# Nanobody substitutions against mRNA interferase YafO

The target, bacterial mRNA interferase YafO: MALTAEYSHVTWDSFFQPTFAVYPELESQLQAEFITYKSTGAPSNLLGRDAPFDFPPFAVDANVQHIHVNLHFQLTWSARQENYNRTSDHYLIYTEHMWDSGRFLLMGLITPAHERMPARDTRLLSYFSEVAEDFHAS

The starting nanobody, numbered sequentially along its chain: QVQLQESGGGLVQAGGSLRLSCAASGTTLRIVAAGWYRQAPGKEREFVATITSGGRTNYADSVKGRFTISRDNAKNTVYLQMNSLKPEDTAVYYCAVALGPRRISRYWGQGTQVTVSS

Structure prediction before any mutation:
Amino acid sequence: MALTAEYSHVTWDSFFQPTFAVYPELESQLQAEFITYKSTGAPSNLLGRDAPFDFPPFAVDANVQHIHVNLHFQLTWSARQENYNRTSDHYLIYTEHMWDSGRFLLMGLITPAHERMPARDTRLLSYFSEVAEDFHAS
Amino acid sequence: QVQLQESGGGLVQAGGSLRLSCAASGTTLRIVAAGWYRQAPGKEREFVATITSGGRTNYADSVKGRFTISRDNAKNTVYLQMNSLKPEDTAVYYCAVALGPRRISRYWGQGTQVTVSS
């Protein structure tokens, strides 16, 4: 079974292109490492904690998830460190299609996450939930 | 033990209506997305309609304006209201559901026959 991960055309200009303009090799690297990670479960120097959002309910129901990204490779995650403990302030926001298993949509690379997606302000996460909902309907 | 119960199929005259149901039971999970697909004899299975937890819908061009997908969260059930039926709508109809949230579980129904006579 082949896994796929595509960048959202709707969110590209706002939530991927600015970062990829600074780090041009990251576009293909991130996509390839995402597919490898989902296919194998193997730890990555680029991709760390992988978790769903627990709030708001709309994001939970829309299957919106995030992975911490070692952007700039400035973080040193030790080999002993569990993947859940490999954290950063840079989130890859994604979802998996509700019934086409292995079909992923990459919706944004958010940095710095503490500023742009604070727990008390769910507006951006609600936006990504709308994007995910359109993807699930496709 | 998750169970899907499809119902509402049968034989109907052209121009008539049917309402298909797909109910999930044996779980505390809820339907977070659902769709209907159909397969006529000798043809490939085709997309008919989909609905998400947020109420987004999508329809195949061949059924737009005639079919309506909906859901009843209290009954953990999704519906396909089929109006103005045509002989070309004759097929086995399959529901597809995603149960969630969190760890999404995916299920396909066994299918229900719809036959539209001219």

Nothing here was measured; every structure and outcome was computed.

## Round 1: V to I at position 32, T to K at position 52

In CDR1, V32 rested on target M98, while T52 in CDR2 hydrogen-bonded to target E133 and packed against E133, H136 and A137. With these substitutions, predicted binding weakened sharply, and the starting design remained the baseline. The variant could not be placed reliably. Lysine might seem suited to a neighbouring glutamate, but there may have been too little room for it.

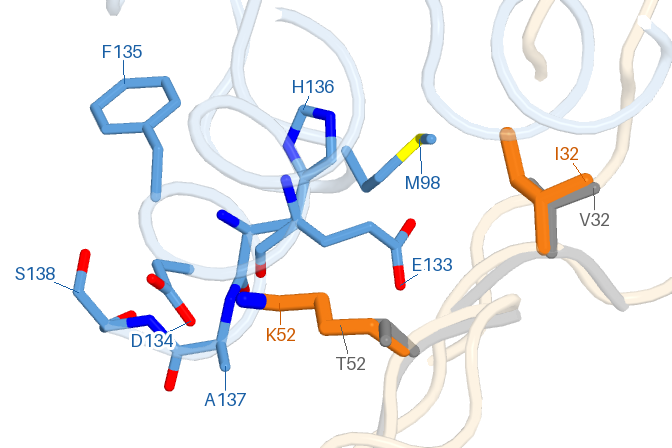
T to K at position 52 and V to I at position 32, laid onto the earlier pose, with old side chains gray, new ones orange, and target residues including M98, E133 and H136 blue. These views use one predicted model apiece and draw its polar contacts as dashes; some don't hold up in repeat predictions, and the text doesn't count them.

## Round 2: A to M at position 33, R to G at position 102

A33 in CDR1 sat against target M98 and W99, and R102 in CDR3 formed a salt bridge with target D54. The computed verdict was strongly beneficial, and this variant became the baseline.

M33 kept alanine's partners and also reached target H136, while G102 only grazed target V60. In the framework, Y37 gained a hydrogen bond to the backbone of target H136, and F47 settled on target A137 and S138, although binder V32 and T52 lost contacts. Flexible methionine probably filled hydrophobic space that alanine left empty, but glycine may also have helped by relaxing CDR3.

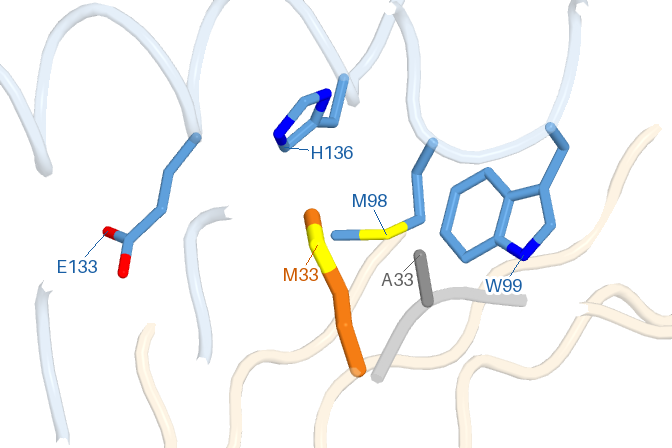
A to M at position 33, with target M98, W99, E133 and H136.

## Round 3: R to E at position 30, V to W at position 97

R30 in CDR1 brushed target D61, and the backbone of V97 in CDR3 hydrogen-bonded to target W99. The variant was predicted to bind far worse and was dropped. E30 found no stable partner, and W97 only skimmed target W99, without the backbone bond. The bulky ring may have displaced the main chain, and target D61 may have repelled the glutamate.

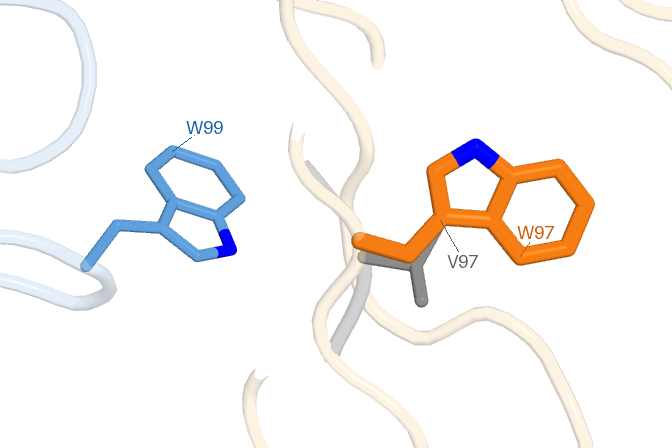
V to W at position 97, beside target W99.

## Round 4: A to G at position 34, A to I at position 98

A34 in CDR1 lay at the edge of target W99, and A98 in CDR3 packed against target M98. With this pair, modelled binding fell steeply, so the baseline stood. No dependable pose emerged; isoleucine may have crowded a close fit, or glycine loosened the backbone beside binder M33.

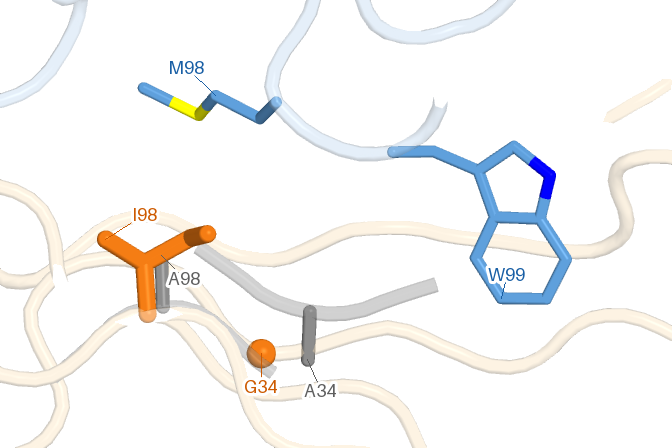
A to I at position 98 and A to G at position 34, with target M98 and W99.

## Round 5: G to M at position 35, R to M at position 106

G35 in CDR1 scarcely met target W99. R106 in CDR3 formed a salt bridge with target E96, lay on target M98 and hydrogen-bonded to its backbone. The predicted verdict was strongly detrimental, and neither substitution was kept. The binding geometry was uncertain, though methionine cannot supply arginine's charge or side-chain hydrogen-bond donors.

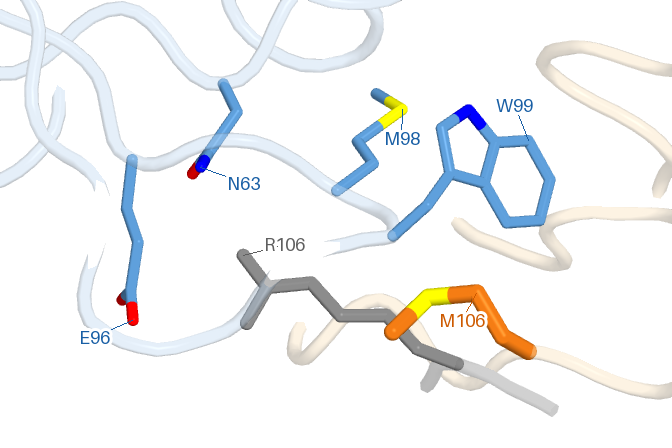
R to M at position 106, with target N63, E96, M98 and W99.

## Round 6: I to L at position 104, R to I at position 106

I104 in CDR3 lightly touched target V60, D61 and M98, while R106 held target E96 and M98. The variant was expected to bind much worse than the baseline. L104 packed against target M98, and I106 against M98 and W99, but arginine's polar contacts were gone, as was the backbone bond from binder V97. Hydrophobic packing apparently did not make up for them.

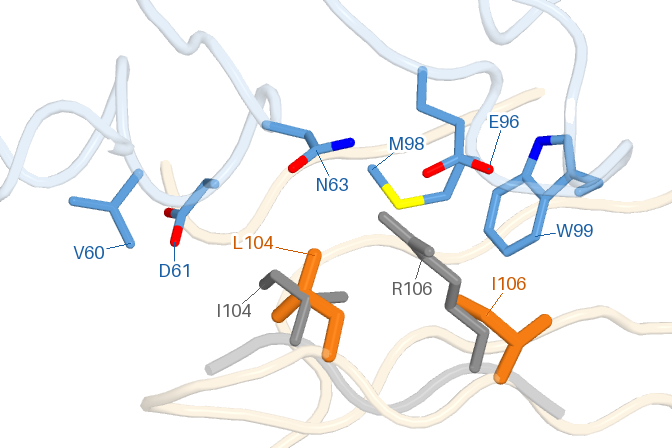
R to I at position 106 and I to L at position 104, with target D61, E96, M98 and W99.

## Round 7: S to T at position 53, N to F at position 58

In CDR2, S53 hydrogen-bonded to target D61 and N58 rested on target A137. With both substitutions, predicted binding held about steady, and the baseline was retained. T53 kept the bond, as its hydroxyl would allow, and added packing, while F58 spread over target E133, D134 and A137. Covering carboxylates with a nonpolar ring may have cost as much as it gained.

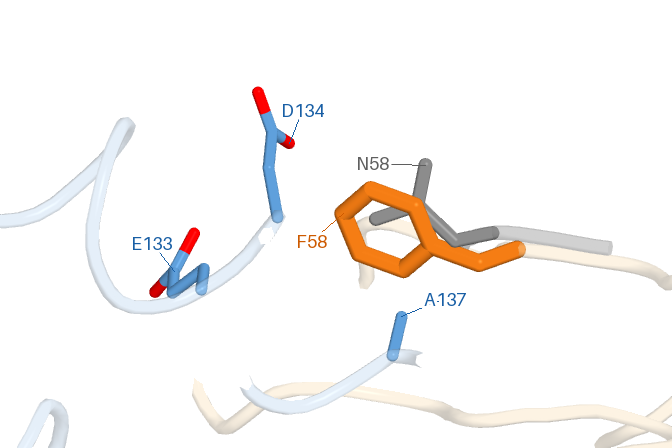
N to F at position 58, with target E133, D134 and A137.

## Round 8: M to A at position 33, A to G at position 34

Binder M33 spanned target M98, W99 and H136, and A34 grazed target W99. The computed verdict was heavily unfavourable, leaving the baseline in place. A33 fell short of target H136, binder Y37 lost its hold on target W99 and H136, and binder F47 left target A137. This suggested that methionine supported the framework contacts, although the glycine could have shared the blame.

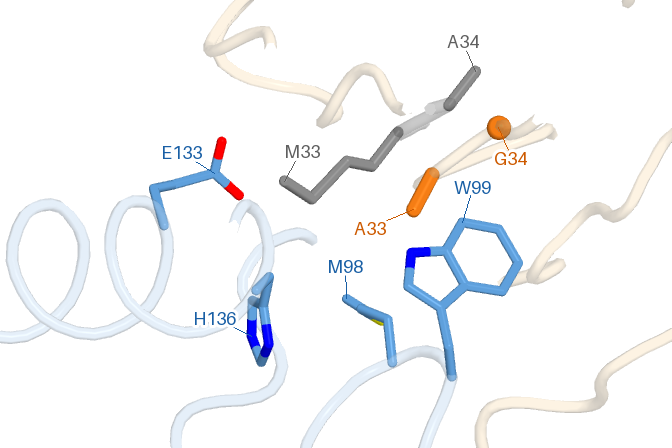
M to A at position 33 and A to G at position 34, with target M98, W99, E133 and H136.

## Round 9: G to P at position 102, R to M at position 106

Binder G102 just reached target V60, whereas R106 engaged target E96 and M98. The variant was predicted to bind far worse and was set aside. It had no trustworthy pose. Losing arginine was again a plausible cause, but proline could also have stiffened CDR3 into an unsuitable shape.

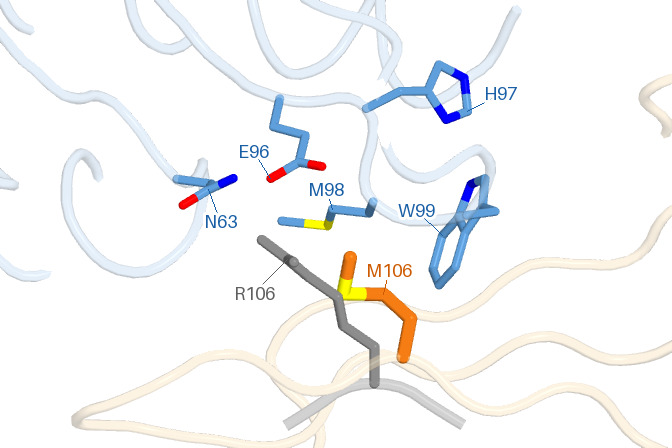
R to M at position 106, with target N63, E96, H97, M98 and W99.

## Round 10: G to W at position 35, R to I at position 106

Binder G35 made only glancing contact with target W99, and R106 bridged target E96 and M98. With these substitutions, modelled binding dropped far below the baseline. W35 packed against target M98, W99 and H136 and bonded to the H136 backbone, while I106 lay on target M98 and W99. However, binder Y37 lost its own bond to that backbone, and M33 came off target W99. The tryptophan seemed to displace existing contacts, on top of the lost salt bridge.

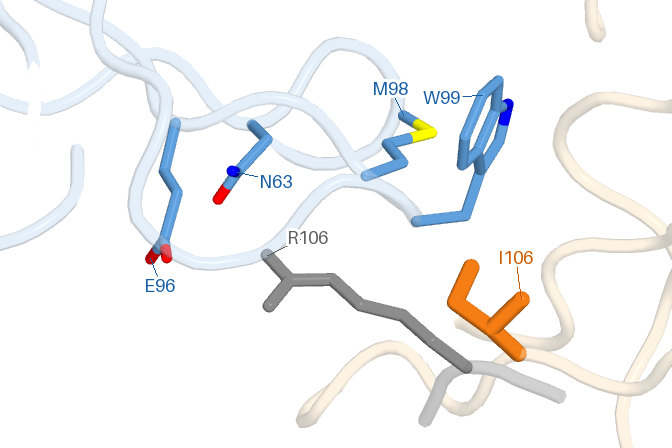
R to I at position 106, with target N63, E96, M98 and W99.

## Round 11: G to K at position 102, Y to E at position 107

Both CDR3 residues were peripheral, G102 brushing target V60 and Y107 target W99. The predicted verdict was detrimental, and the baseline stayed. K102 still only skimmed target V60, and E107 had no lasting partner. These small contact changes did not explain the loss.

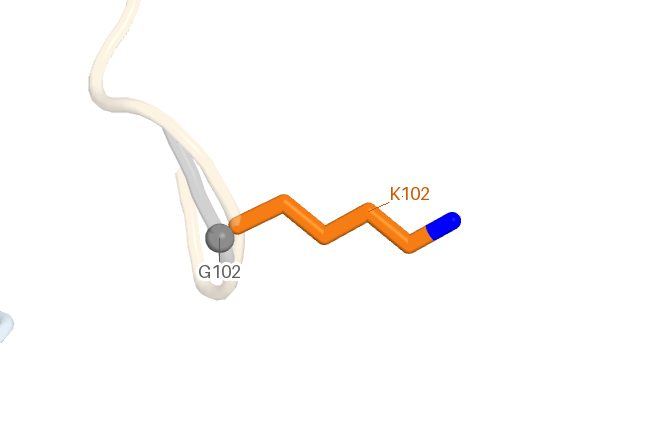
G to K at position 102, with no target residue near enough to draw.

## Round 12: T to S at position 52, I to L at position 104

Binder T52 leaned on target E133, and I104 loosely met target V60, D61 and M98. The variant was predicted to bind better and became the baseline.

S52 stayed on target E133, while L104 packed against target D61, N63 and M98. Binder M33, S53 and R56 gained packing on target E133, D61 and E130, respectively. Both substitutions removed a branch next to the backbone, which may have let the loops seat more closely, though neither could be credited alone. Leucine's presence here also pointed to position 106 as the likelier problem in round 6.

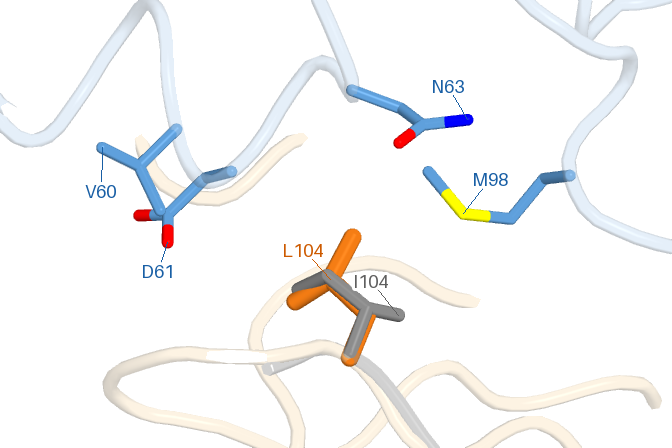
I to L at position 104, with target V60, D61, N63 and M98.

## Round 13: S to Y at position 53, A to V at position 96

Binder S53 lay against target D61 and hydrogen-bonded to it, and A96 in CDR3 sat on target W99. With this pair, predicted binding weakened, and neither was carried forward. V96 still met target W99, but Y53 made no consistent contact, and binder M33, S52 and R56 lost packing along the target helix bearing E130 and E133. Tyrosine was probably too long to place its hydroxyl where serine and threonine could.

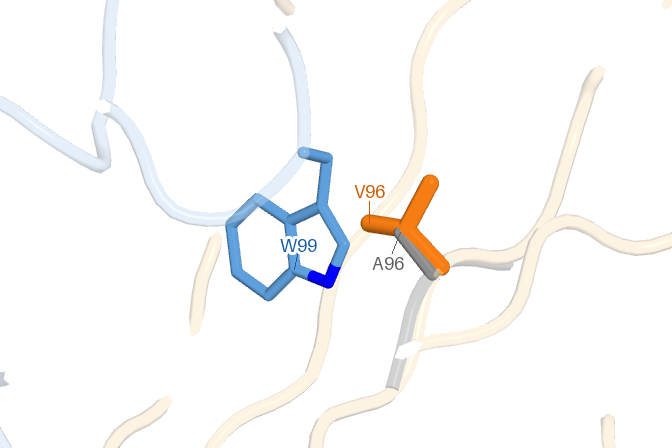
A to V at position 96, beside target W99.

## Round 14: M to A at position 33, S to T at position 52

Binder M33 touched target M98, W99, E133 and H136, sharing E133 with binder S52. The computed verdict on restoring both starting residues was strongly detrimental, so the baseline held. No reliable complex was obtained, but the result agreed with round 8 in suggesting that alanine was too short at position 33.

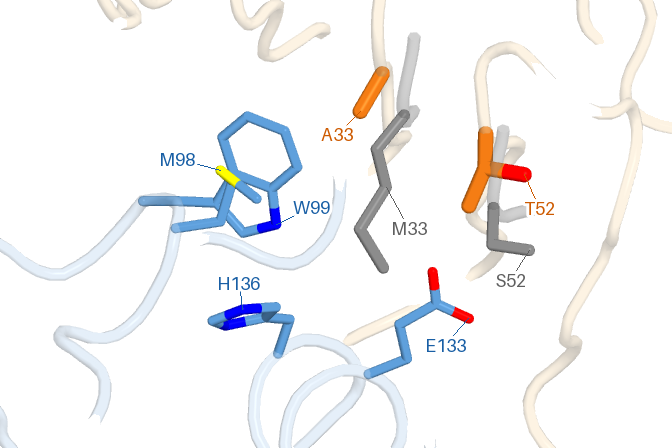
M to A at position 33 and S to T at position 52, with target M98, W99, E133 and H136.

## Round 15: S to I at position 53, R to L at position 106

Binder S53 bonded to target D61. In this baseline, R106 hydrogen-bonded to target N63 and lay across target M98 and W99. The variant was expected to bind far worse and was discarded. Its placement was unresolved, but neither new side chain could form a hydrogen bond, a likely handicap at both sites.

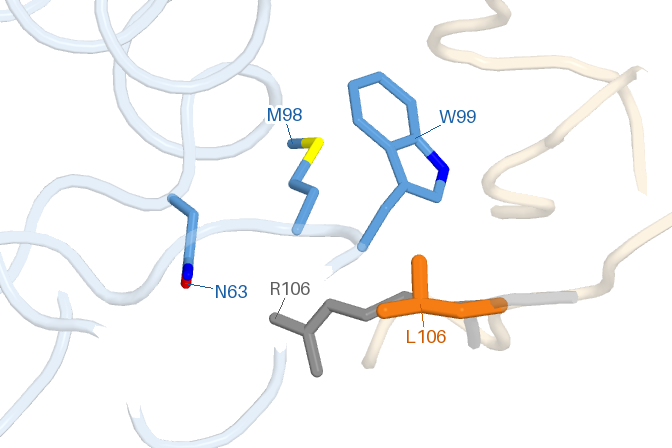
R to L at position 106, with target N63, M98 and W99.

## Round 16: M to I at position 33, R to S at position 56

Binder M33 sat among target M98, W99, E133 and H136. R56 in CDR2 packed against target E130 and formed salt bridges with E133 and D134. With these substitutions, modelled binding fell far short of the baseline. There was no convincing pose to inspect, but serine could not replace the salt bridges, and branched isoleucine may have lacked methionine's reach.

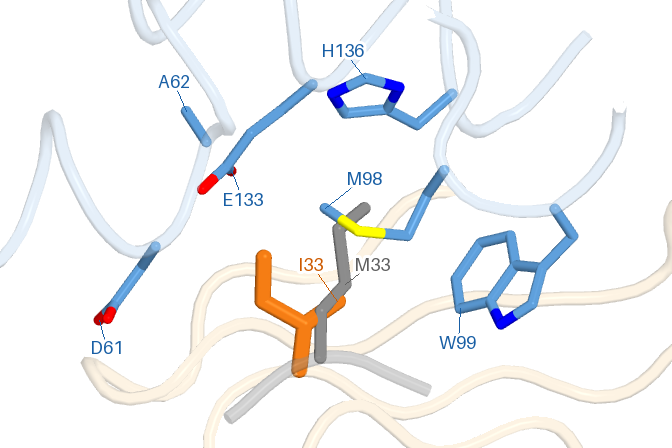
M to I at position 33, with target residues including M98, W99, E133 and H136.

## Round 17: G to L at position 35, R to L at position 106

Binder G35 grazed target W99, and R106 contacted target N63, M98 and W99. The predicted verdict was severely detrimental, and the baseline was unchanged. The variant found no well-defined pose. Crowding at position 35 was possible, but every enlargement there came with the loss of R106, so the effects could not be separated.

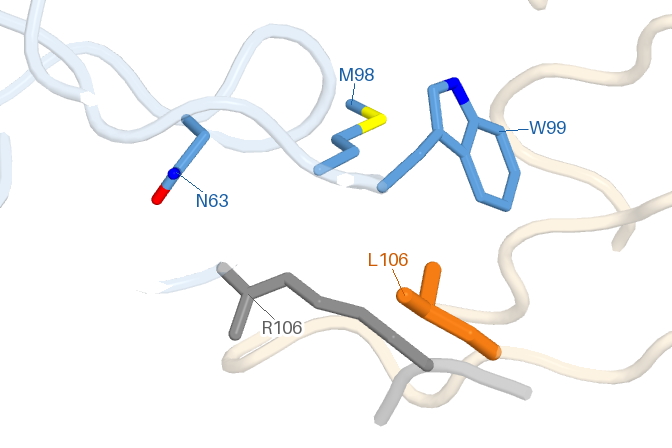
R to L at position 106, beside target N63, M98 and W99.

## Round 18: A to S at position 34, R to S at position 56

Binder A34 hardly touched target W99, while R56 faced target E130, E133 and D134. The variant was predicted to bind much worse and was not kept. It could not be positioned with confidence. As in round 16, removing a positive charge from this acidic patch was a plausible cause, though never tested alone.

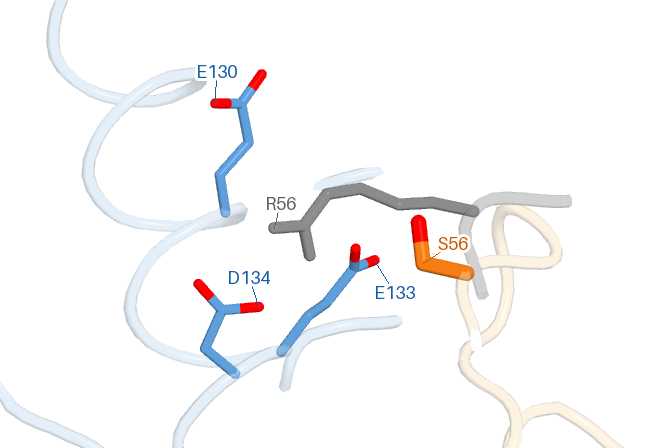
R to S at position 56, with target E130, E133 and D134.

## The final design and what YafO wants from a binder

The best design came from round 12: QVQLQESGGGLVQAGGSLRLSCAASGTTLRIVMAGWYRQAPGKEREFVATISSGGRTNYADSVKGRFTISRDNAKNTVYLQMNSLKPEDTAVYYCAVALGPGRLSRYWGQGTQVTVSS

It carried A to M at position 33, T to S at position 52, R to G at position 102 and I to L at position 104. It was predicted to bind far better than the start, with a confidently modelled interface.

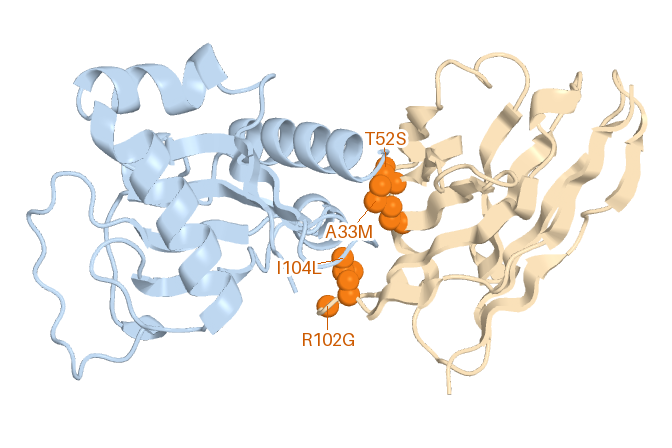
The whole final complex, with the target pale blue, the binder pale orange and side chains that differ from the start as orange spheres.

The predictions favored close hydrophobic packing around target M98 and W99. The binder supplied a long, unbranched M33, small alanines at 96 and 98, L104, and aromatic Y37 and W108, together with a backbone hydrogen bond from V97. Binder F47 and T50 extended the surface over target A137.

Around this core, they favored polar partners: R56 against the target's acidic helix, a small S52 beside target E133, a short hydroxyl side chain at 53 for target D61, and R106, which both packed and hydrogen-bonded. The salt bridge from binder position 102 appeared dispensable.

The changes to avoid were hydrophobic replacements for R106, serine at 56, alanine or isoleucine at 33, and large side chains at 35, 52, 53, 97 or 98. Because substitutions always came in pairs, these preferences remained inferences, best supported where a loss recurred with different partners, as at position 106.